Mutating a nanobody against a Legionella protease

The target is an intracellular protease of the ThiJ/PfpI family from Legionella.

Target sequence: MASLDGLKIAILLTDGFEQVEMVKPREALQSLGAQTFLISNKASVQGWNHTEKADFFKVDVFLENANPNEYDALLLPGGVRNPDTLRTIPEAIDFIKNIHEHHKVIGAICHGPWLLINAKIINARRLTSWPSIKIDLINAGGTWINRSVVQDRNIVTSRKPEDIPDFNQVLIEQLINYKKHHSHMKIEF

Starting nanobody, numbered sequentially along the chain: QVQLQESGGGSVQPGGSLTLSCAASGYIASDISMGWFRQAPGKENEGVAAINGRSGTPTYADSVKGRFTISRDNAKDTVYLRMNSLKPEDTAIYYCASFELEGRVVRPIYYWGQGTQVTVSS

Co-folded model of the target and the binder:
């Protein structure tokens, strides 16, 4: 499996994220040499295990100071409260838009795809999510697919914690492809 | 989820011909570009030929222009590279890929095949 050395991964979140949806993708990418950065509007964020409060995590970069150009990919964990709060923060939405504008990989799981609606980047896209927000994605112009992971170009989505292994596999494949394009290939004909 | 599978590689003598094909499994948006890259021994990957997903216009590297022809069958999600007048310099692993293409610039590659070897030697 190719190394992810040199890649910088933004993880955008706030209080109330589903802890496993941050920790497990982060561990998988770090194990292959990627650097990960927690980015938030707060200095410390609390995870949740479903309805129960979980651990606190130190934030690496304040959102207001985060430059999206410095990152190779974006992860959007779920939980309900986390994306429900972030989708109201203009700087969070602008960060997502910039990542997408440069065609960088965006992984979103569970309720994380709500943020993609607010960023207005899901029209005519195939994706998935936690089932309860299916109609929100459809109303925003997406095609909702009931699979453990759905990739459409740069956007990779999954439904729930049980999908994390498949989510991680697709993210890793896409980051390896990105690294080939960025590091070792002439990018024109 | 999406997989690209190349076939048609092999060994030929200089001046010979080969046709590569690339079949996609899974969903590929109709306006996404597809094409071929190659990696020669000791060299970096380089673009060979592409079909722009939006315009259908082919683009070729200068080194293959006039000798290679790219075509796409959207009904089967299959891309072909017909290679004529092959030279030893064309020896490489050829990769099928799907990507965003703006003019002659790739930004980025979304799907990438396993590669097929083409060897041109006397």
């Amino acid at each position: 499996m190719a190394s992810l050395d040199g890649l910088k991964i933004a993880i955008l979140l706030t209080d109330g994220f589903e802890q496993v949806e941050m920790v497990k993708p982060r561990e998988a990418l770090q194990s292959l040499g990627a650097q990960t950065f927690l980015i938030s509007n707060k200095a410390s964020v609390q995870g949740w295990n479903h309805t129960e409060k979980a651990d606190f995590f130190k934030v690496d970069v304040f959102l207001e100071n985060a430059n999206p150009n410095e990152y190779d990919a974006l992860l959007l964990p779920g939980g309900v409260r986390n994306p429900d709060t972030l989708r109201t923060i203009p700087e969070a939405i602008d960060f997502i838009k910039n990542i997408h504008e440069h065609h960088k990989v965006i992984g979103a799981i569970c309720h994380g795809p709500w943020l993609l609606i607010n960023a207005k980047i899901i029209n005519a896209r195939r994706l998935t999510s936690w089932p309860s927000i299916k109609i929100d994605l459809i109303n925003a112009g997406g095609t909702w697919i009931n699979r453990s992971v759905v990739q459409d170009r740069n956007i990779v989505t999954s439904r729930k914690p049980e999908d994390i292994p498949d989510f991680n596999q697709v993210l890793i494949e896409q980051l390896i492809n990105y690294k080939k394009h960025h590091s070792h290939m002439k990018i024109e004909f | 989820q999406v997989q690209l599978q190349e076939s048609g590689g092999g060994s030929v003598q200089p001046g010979g011909s080969l046709t590569l094909s690339c079949a996609a499994s899974g969903y590929i948006a109709s306006d996404i570009s597809m094409g071929w890259f190659r990696q020669a021994p000791g060299k970096e990957n380089e673009g060979v030929a592409a079909i722009n997903g939006r315009s259908g216009t082919p683009t070729y590297a200068d080194s293959v222009k006039g000798r290679f022809t790219i075509s796409r069958d959207n009904a089967k999600d299959t891309v072909y590279l017909r290679m004529n007048s092959l030279k030893p310099e064309d020896t490489a692993i050829y990769y099928c890929a799907s990507f965003e293409l703006e003019g002659r610039v790739v930004r980025p590659i979304y799907y990438w095949g396993q590669g097929t070897q083409v060897t041109v030697s006397s």

All structures here are computed rather than measured, so every effect on binding is a prediction.

1. The binder's R107, in CDR3, only grazes target H103. Is binding gained or reduced with R107K? Prediction: Neither; it is about unchanged. Lysine keeps the positive charge and the same marginal contact. The starting design remains the parent sequence.

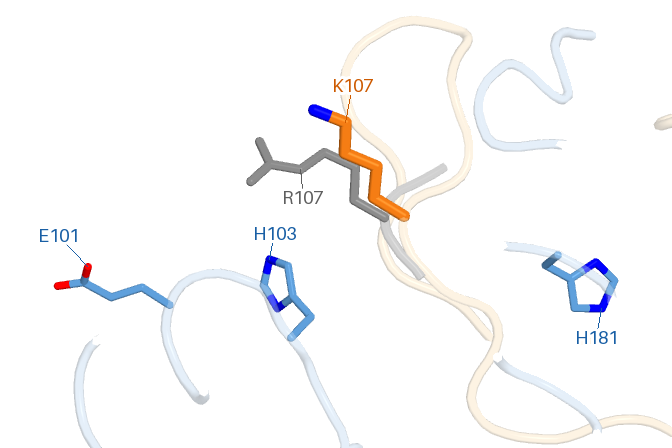
R107K, with the old side chain gray, the new one orange, and target E101, H103 and H181 blue. These views use one predicted model apiece and draw its polar contacts as dashes; the text goes by what most predictions agree on, which may be fewer bonds.

2. Next to R107, binder V106 lies against target H181, I187 and F189, with backbone hydrogen bonds to the first two. Would V106P/R107A bind any differently from the parent sequence? Prediction: Yes, more strongly, and both mutations are carried forward. P106 keeps only the F189 contact, A107 still grazes H103, and framework E44 now meets target H184. Proline may stiffen the loop enough to repay the lost bonds, though neither mutation is tested alone.

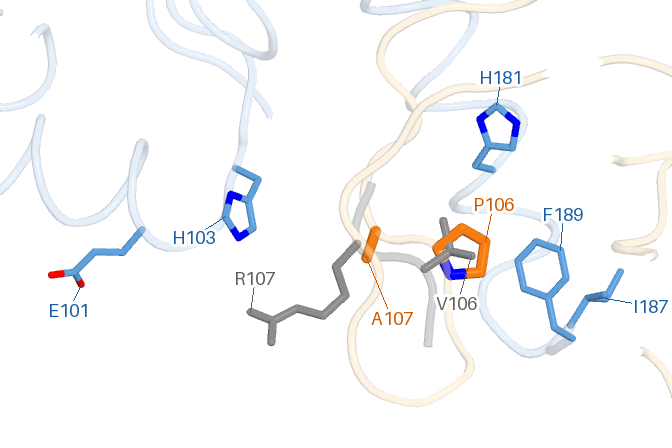
V106P/R107A with target H103, H181, I187 and F189.

3. In CDR3, F99 touches target F189, while Y110 rests on target R153 and N154 and has a backbone hydrogen bond to Q174. With F99L/Y110N, would the binder hold on more firmly? Prediction: No, far less firmly. No reliable bound arrangement emerges. Removing two aromatic rings probably costs packing.

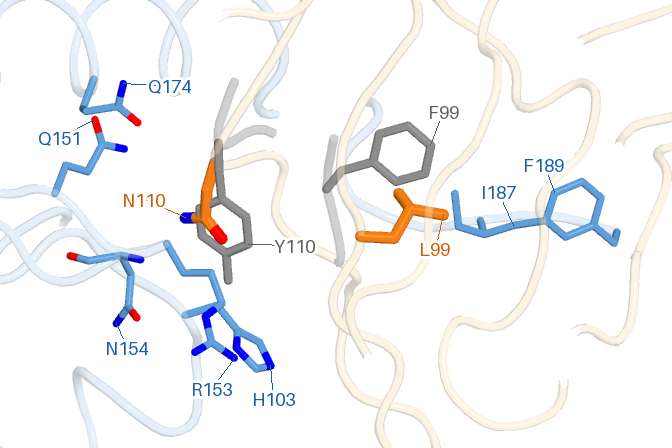
F99L/Y110N with target R153, N154, Q174 and F189.

4. Y111, in CDR3, packs against target Q151 and hydrogen-bonds to the backbone of R153. Does Y111F tend to improve or spoil binding? Prediction: It seems to do neither, and the parent sequence stays. F111 still touches Q151, but the hydrogen bond goes, as does binder E44's contact with target H184. The hydroxyl appears dispensable.

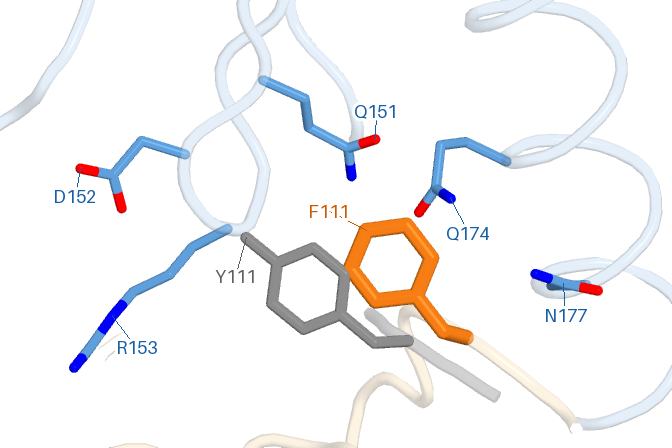
Y111F with target Q151, D152 and R153.

5. E102, in CDR3, just brushes target H103. Is binding gained or reduced with E102P? Prediction: Neither, and the mutation is not kept. P102 has no stable contact. Binder A107 and P108 now touch target H103 and Y178 respectively, and binder Y110 hydrogen-bonds to H103, yet these additions bring no clear benefit.

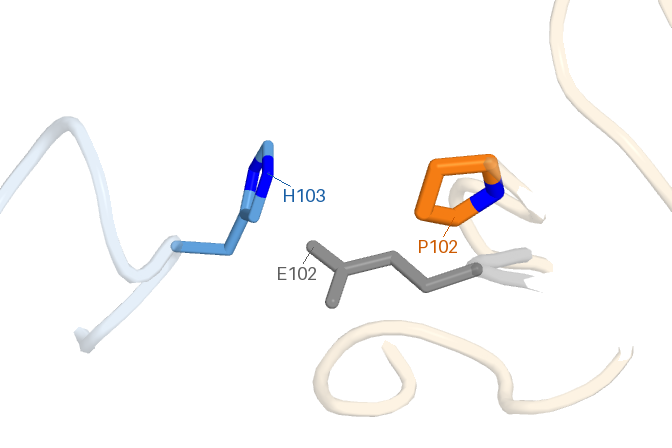
E102P with target H103.

6. Binder F99 sits against target F189, and binder Y111 against target Q151 and the R153 backbone. Would F99W/Y111E change how the nanobody binds? Prediction: Yes, it binds much more weakly, with no trustworthy pose. Tryptophan may crowd F189, or glutamate may be a poor substitute for a ring near the target's acidic D152.

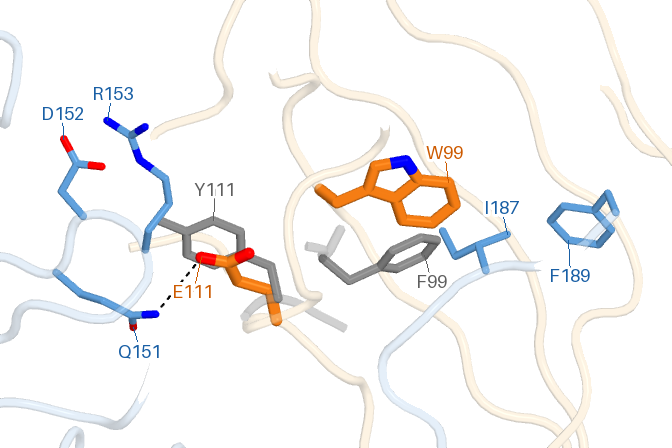
F99W/Y111E with target Q151, D152, R153 and F189.

7. In CDR3, V105 contacts target E188, and Y110 contacts target R153, N154 and Q174. Would a V105F/Y110W mutant grip more firmly? Prediction: No, less firmly. Its placement on the target is uncertain. Both side chains grow, so crowding at either position is plausible.

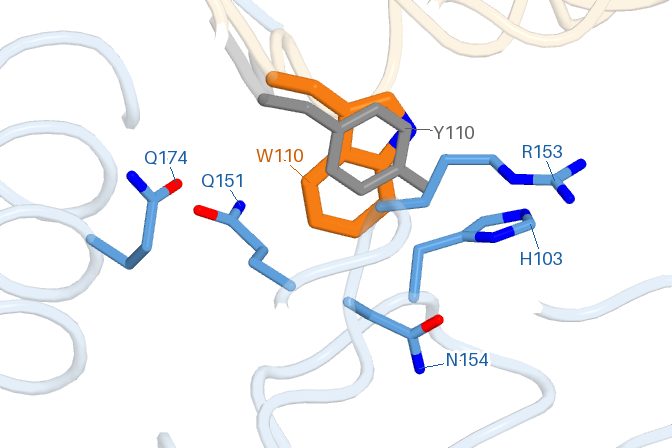
Y110W with target R153, N154 and Q174.

8. A50, in CDR2, touches target F189, and I109, in CDR3, touches target H181. Does A50P/I109T help or harm binding? Prediction: It tends to harm it, and the contacts cannot be read with confidence. Proline could distort the backbone beside F189, or threonine could give up useful nonpolar packing.

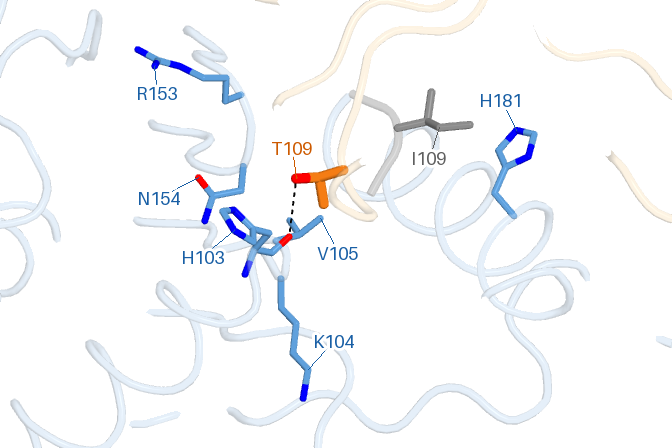
I109T with target H103, R153, N154 and H181.

9. Binder Y110 lies against target R153 and N154, with a backbone bond to Q174. Is binding gained or reduced with Y110L alone? Prediction: Greatly reduced. The mutant finds no convincing pose. Hydrophobicity alone seems insufficient here, as leucine lacks tyrosine's flat ring and polar tip.

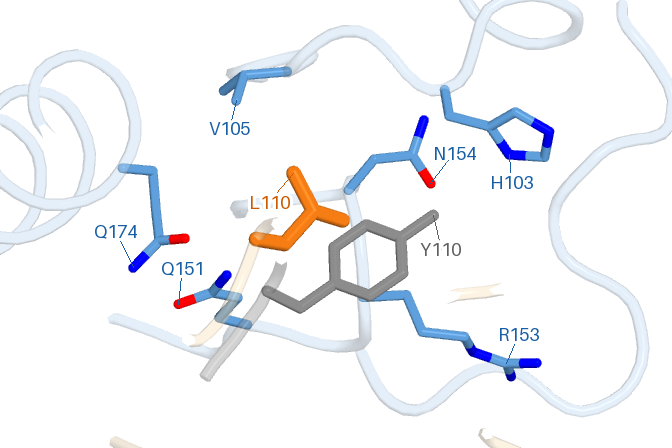
Y110L with target H103, R153, N154 and Q174.

10. Binder I109 meets target H181, while binder Y111 meets target Q151 and R153. Would I109F/Y111T bind differently from the parent sequence? Prediction: Yes, far more weakly, without a dependable model of the complex. Since phenylalanine is tolerated at 111, losing that ring is a reasonable suspect, but extra bulk at 109 could also be responsible.

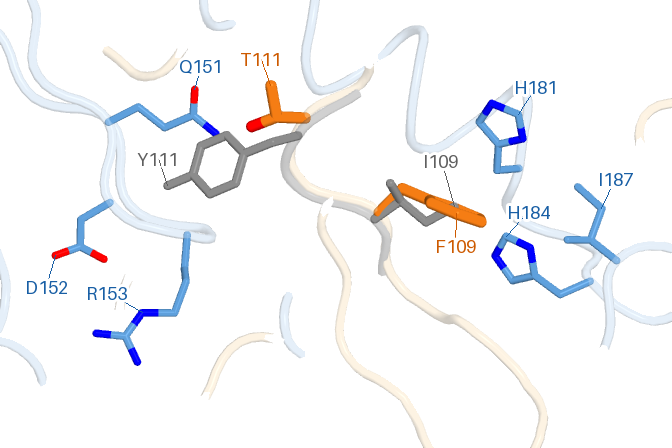
I109F/Y111T with target Q151, R153 and H181.

11. Together, the binder's Y110 and Y111 contact target Q151, R153, N154 and Q174. With Y110H/Y111P, would it hold on more firmly? Prediction: No, much less firmly, and its position is unresolved. Losing both tyrosines probably strips away packing, and proline may also bend the backbone unfavorably.

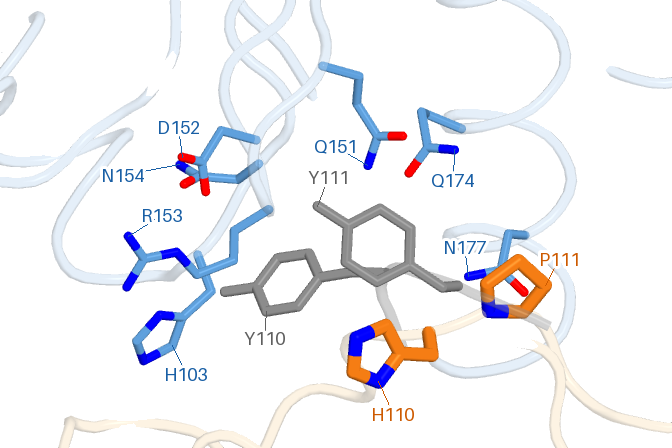
Y110H/Y111P with target Q151, R153, N154 and Q174.

12. Y110R replaces the binder tyrosine that lies against target R153 and N154. Does it tend to improve or spoil binding? Prediction: It spoils it badly. There is no credible pose to inspect, but a positive charge beside R153 may add repulsion to the loss of the ring.

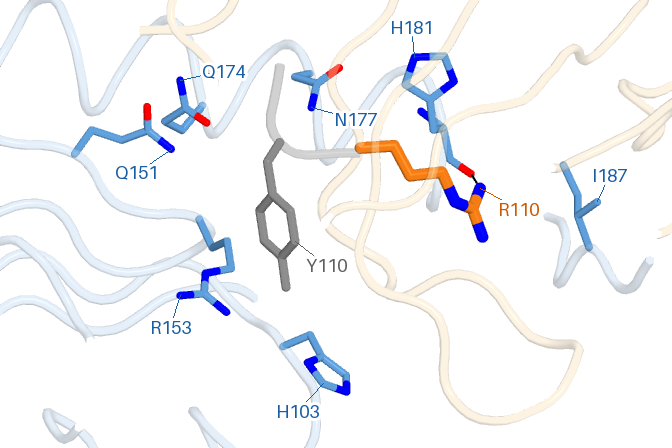
Y110R with target H103, Q151, R153 and Q174.

13. I32, in CDR1, leans on target R153, and P108, in CDR3, on target H103. Is binding gained or reduced with I32L/P108G? Prediction: Gained, by a large margin, and this mutant becomes the parent sequence. L32 still touches R153, while G108 hardly reaches H103. Binder Y110 gains a hydrogen bond to H103 and loses its bond to target Q174, framework N45 bonds to target H181, and binder E100 leaves H103. Glycine may let the loop settle more favorably, although leucine's share cannot be separated.

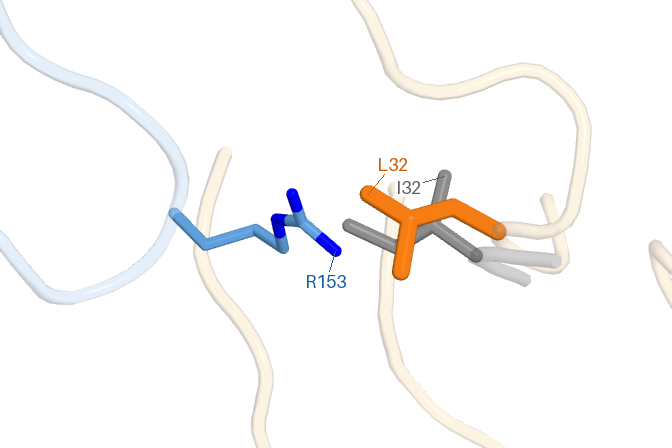
I32L with target R153.

14. The binder's A50 and A107 now rest on target F189 and H103 respectively. Would A50L/A107G bind any differently? Prediction: Yes, more weakly. L50 still meets F189, binder G107 (through a backbone bond) and E102 hydrogen-bond to H103, and binder V105 reaches target I187. However, binder L101 loses F189. The larger residue at 50 may displace it, or a second glycine may loosen the loop too much.

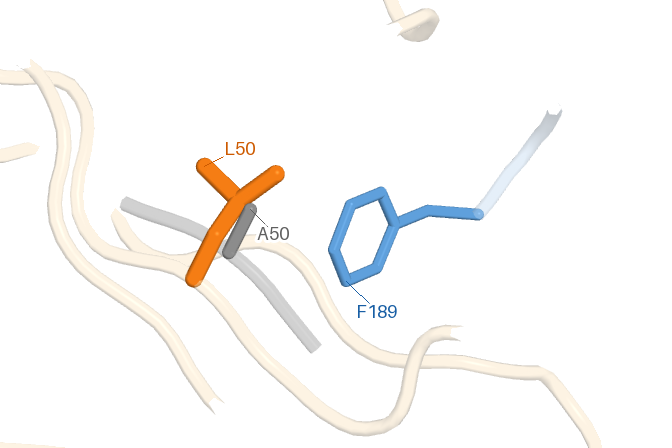
A50L with target F189.

15. A29, in CDR1, skims target R153. Binder Y110 packs against target H103, R153 and N154 and hydrogen-bonds to H103. Would A29E/Y110H give a firmer hold? Prediction: No, a far weaker one. E29 forms a salt bridge with R153 but sits near the like charge of target D152. H110 loses H103, although binder E100 regains it. Either the repulsion or the lost tyrosine contacts could outweigh the bridge.

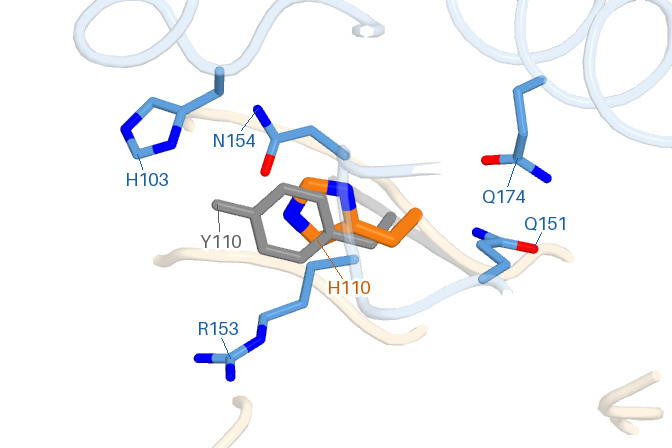
Y110H with target H103, Q151, R153, N154 and Q174.

16. In this parent sequence, binder I109 has no lasting contact with the target. Does I109V tend to improve or spoil binding? Prediction: It tends to improve it, and the mutation is carried forward. Valine makes no steady contact either, so the effect is probably indirect. In the framework, N45 gains backbone-to-backbone hydrogen bonds with target H184 and K186, E44 meets K186, and F37 loses target F189. A smaller side chain may let the target's tail lie differently along the nanobody.

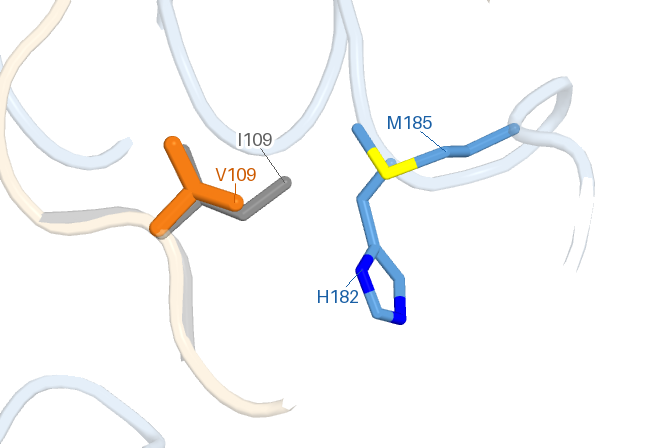
I109V with target H182 and M185.

17. Binder Y110 still hydrogen-bonds to target H103 and packs against H103, R153 and N154. Is binding gained or reduced with Y110H alone? Prediction: Reduced. H110 keeps R153 and N154 and adds a backbone bond to target Q174, but loses H103, probably because it is shorter. Binder F37 and V105 pick up target F189 and I187 respectively, while binder E44 and R104 stop packing against target K186 and F189.

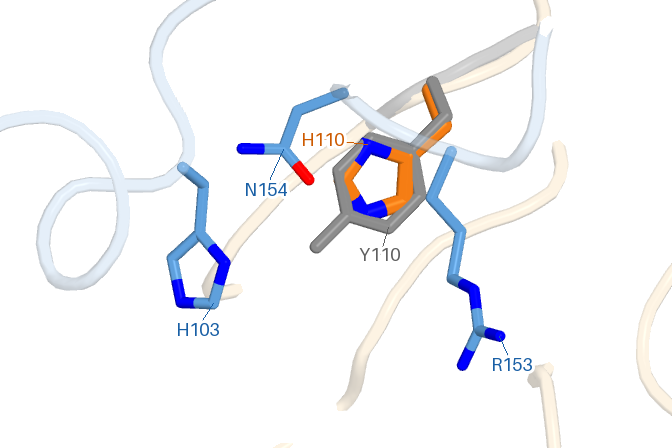
Y110H with target H103, R153 and N154.

18. T59, in CDR2, touches target F189, and binder Y110 spans target H103, R153 and N154. Would T59L/Y110N bind differently from the parent sequence? Prediction: Yes, more weakly. L59 keeps F189, while N110 trades H103 for a backbone bond to target Q174. Binder E100 gains a salt bridge with R153 and binder F37 touches F189, but binder E44 and E46 lose their packing and salt bridge with target K186, and binder R104 loses its packing with F189. The resemblance to Y110H points to position 110, though T59L is not tested alone.

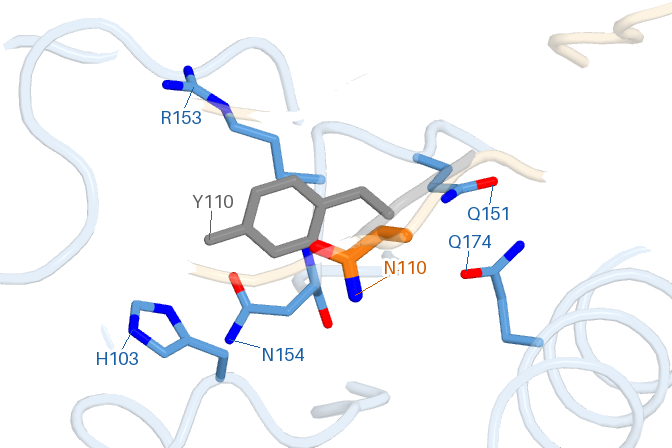
Y110N with target H103, R153, N154 and Q174.

The best design overall is mutant 16, which carries I32L/V106P/R107A/P108G/I109V and is predicted to bind far better than the starting nanobody.

Final sequence: QVQLQESGGGSVQPGGSLTLSCAASGYIASDLSMGWFRQAPGKENEGVAAINGRSGTPTYADSVKGRFTISRDNAKDTVYLRMNSLKPEDTAIYYCASFELEGRVPAGVYYWGQGTQVTVSS

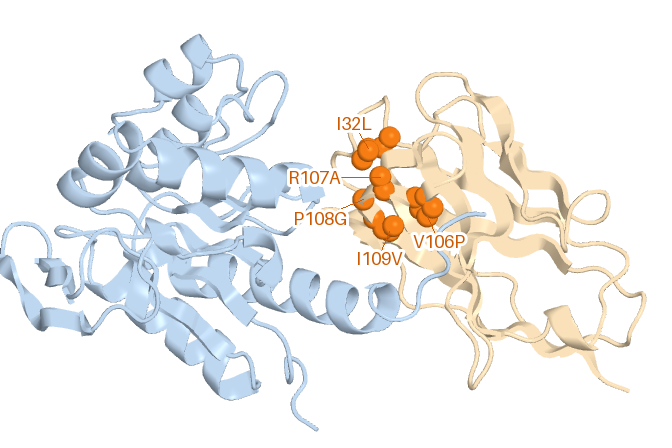
The final complex, with the target pale blue, the binder pale orange and the mutated side chains as orange spheres.

What does this target want from a binder? The predictions favor tyrosine at binder position 110, packed against target H103, R153 and N154 and hydrogen-bonded to H103. Every mutant that replaces it fares worse. Position 111, beside target Q151, accepts tyrosine or phenylalanine, and binder L32 adds packing against R153.

The models also favor enclosing the target's terminal F189 with binder A50, T59, F99, L101, R104 and P106, while framework E44, N45 and E46 hold the preceding stretch through backbone bonds, packing and a salt bridge to target K186. In CDR3 they favor proline at 106 followed by small residues (alanine, glycine and valine), even at the cost of direct contacts.

The predictions argue against nonaromatic residues at binder position 111, replacing A50 or F99, and placing an acid near target D152, though each of these warnings rests on paired mutations.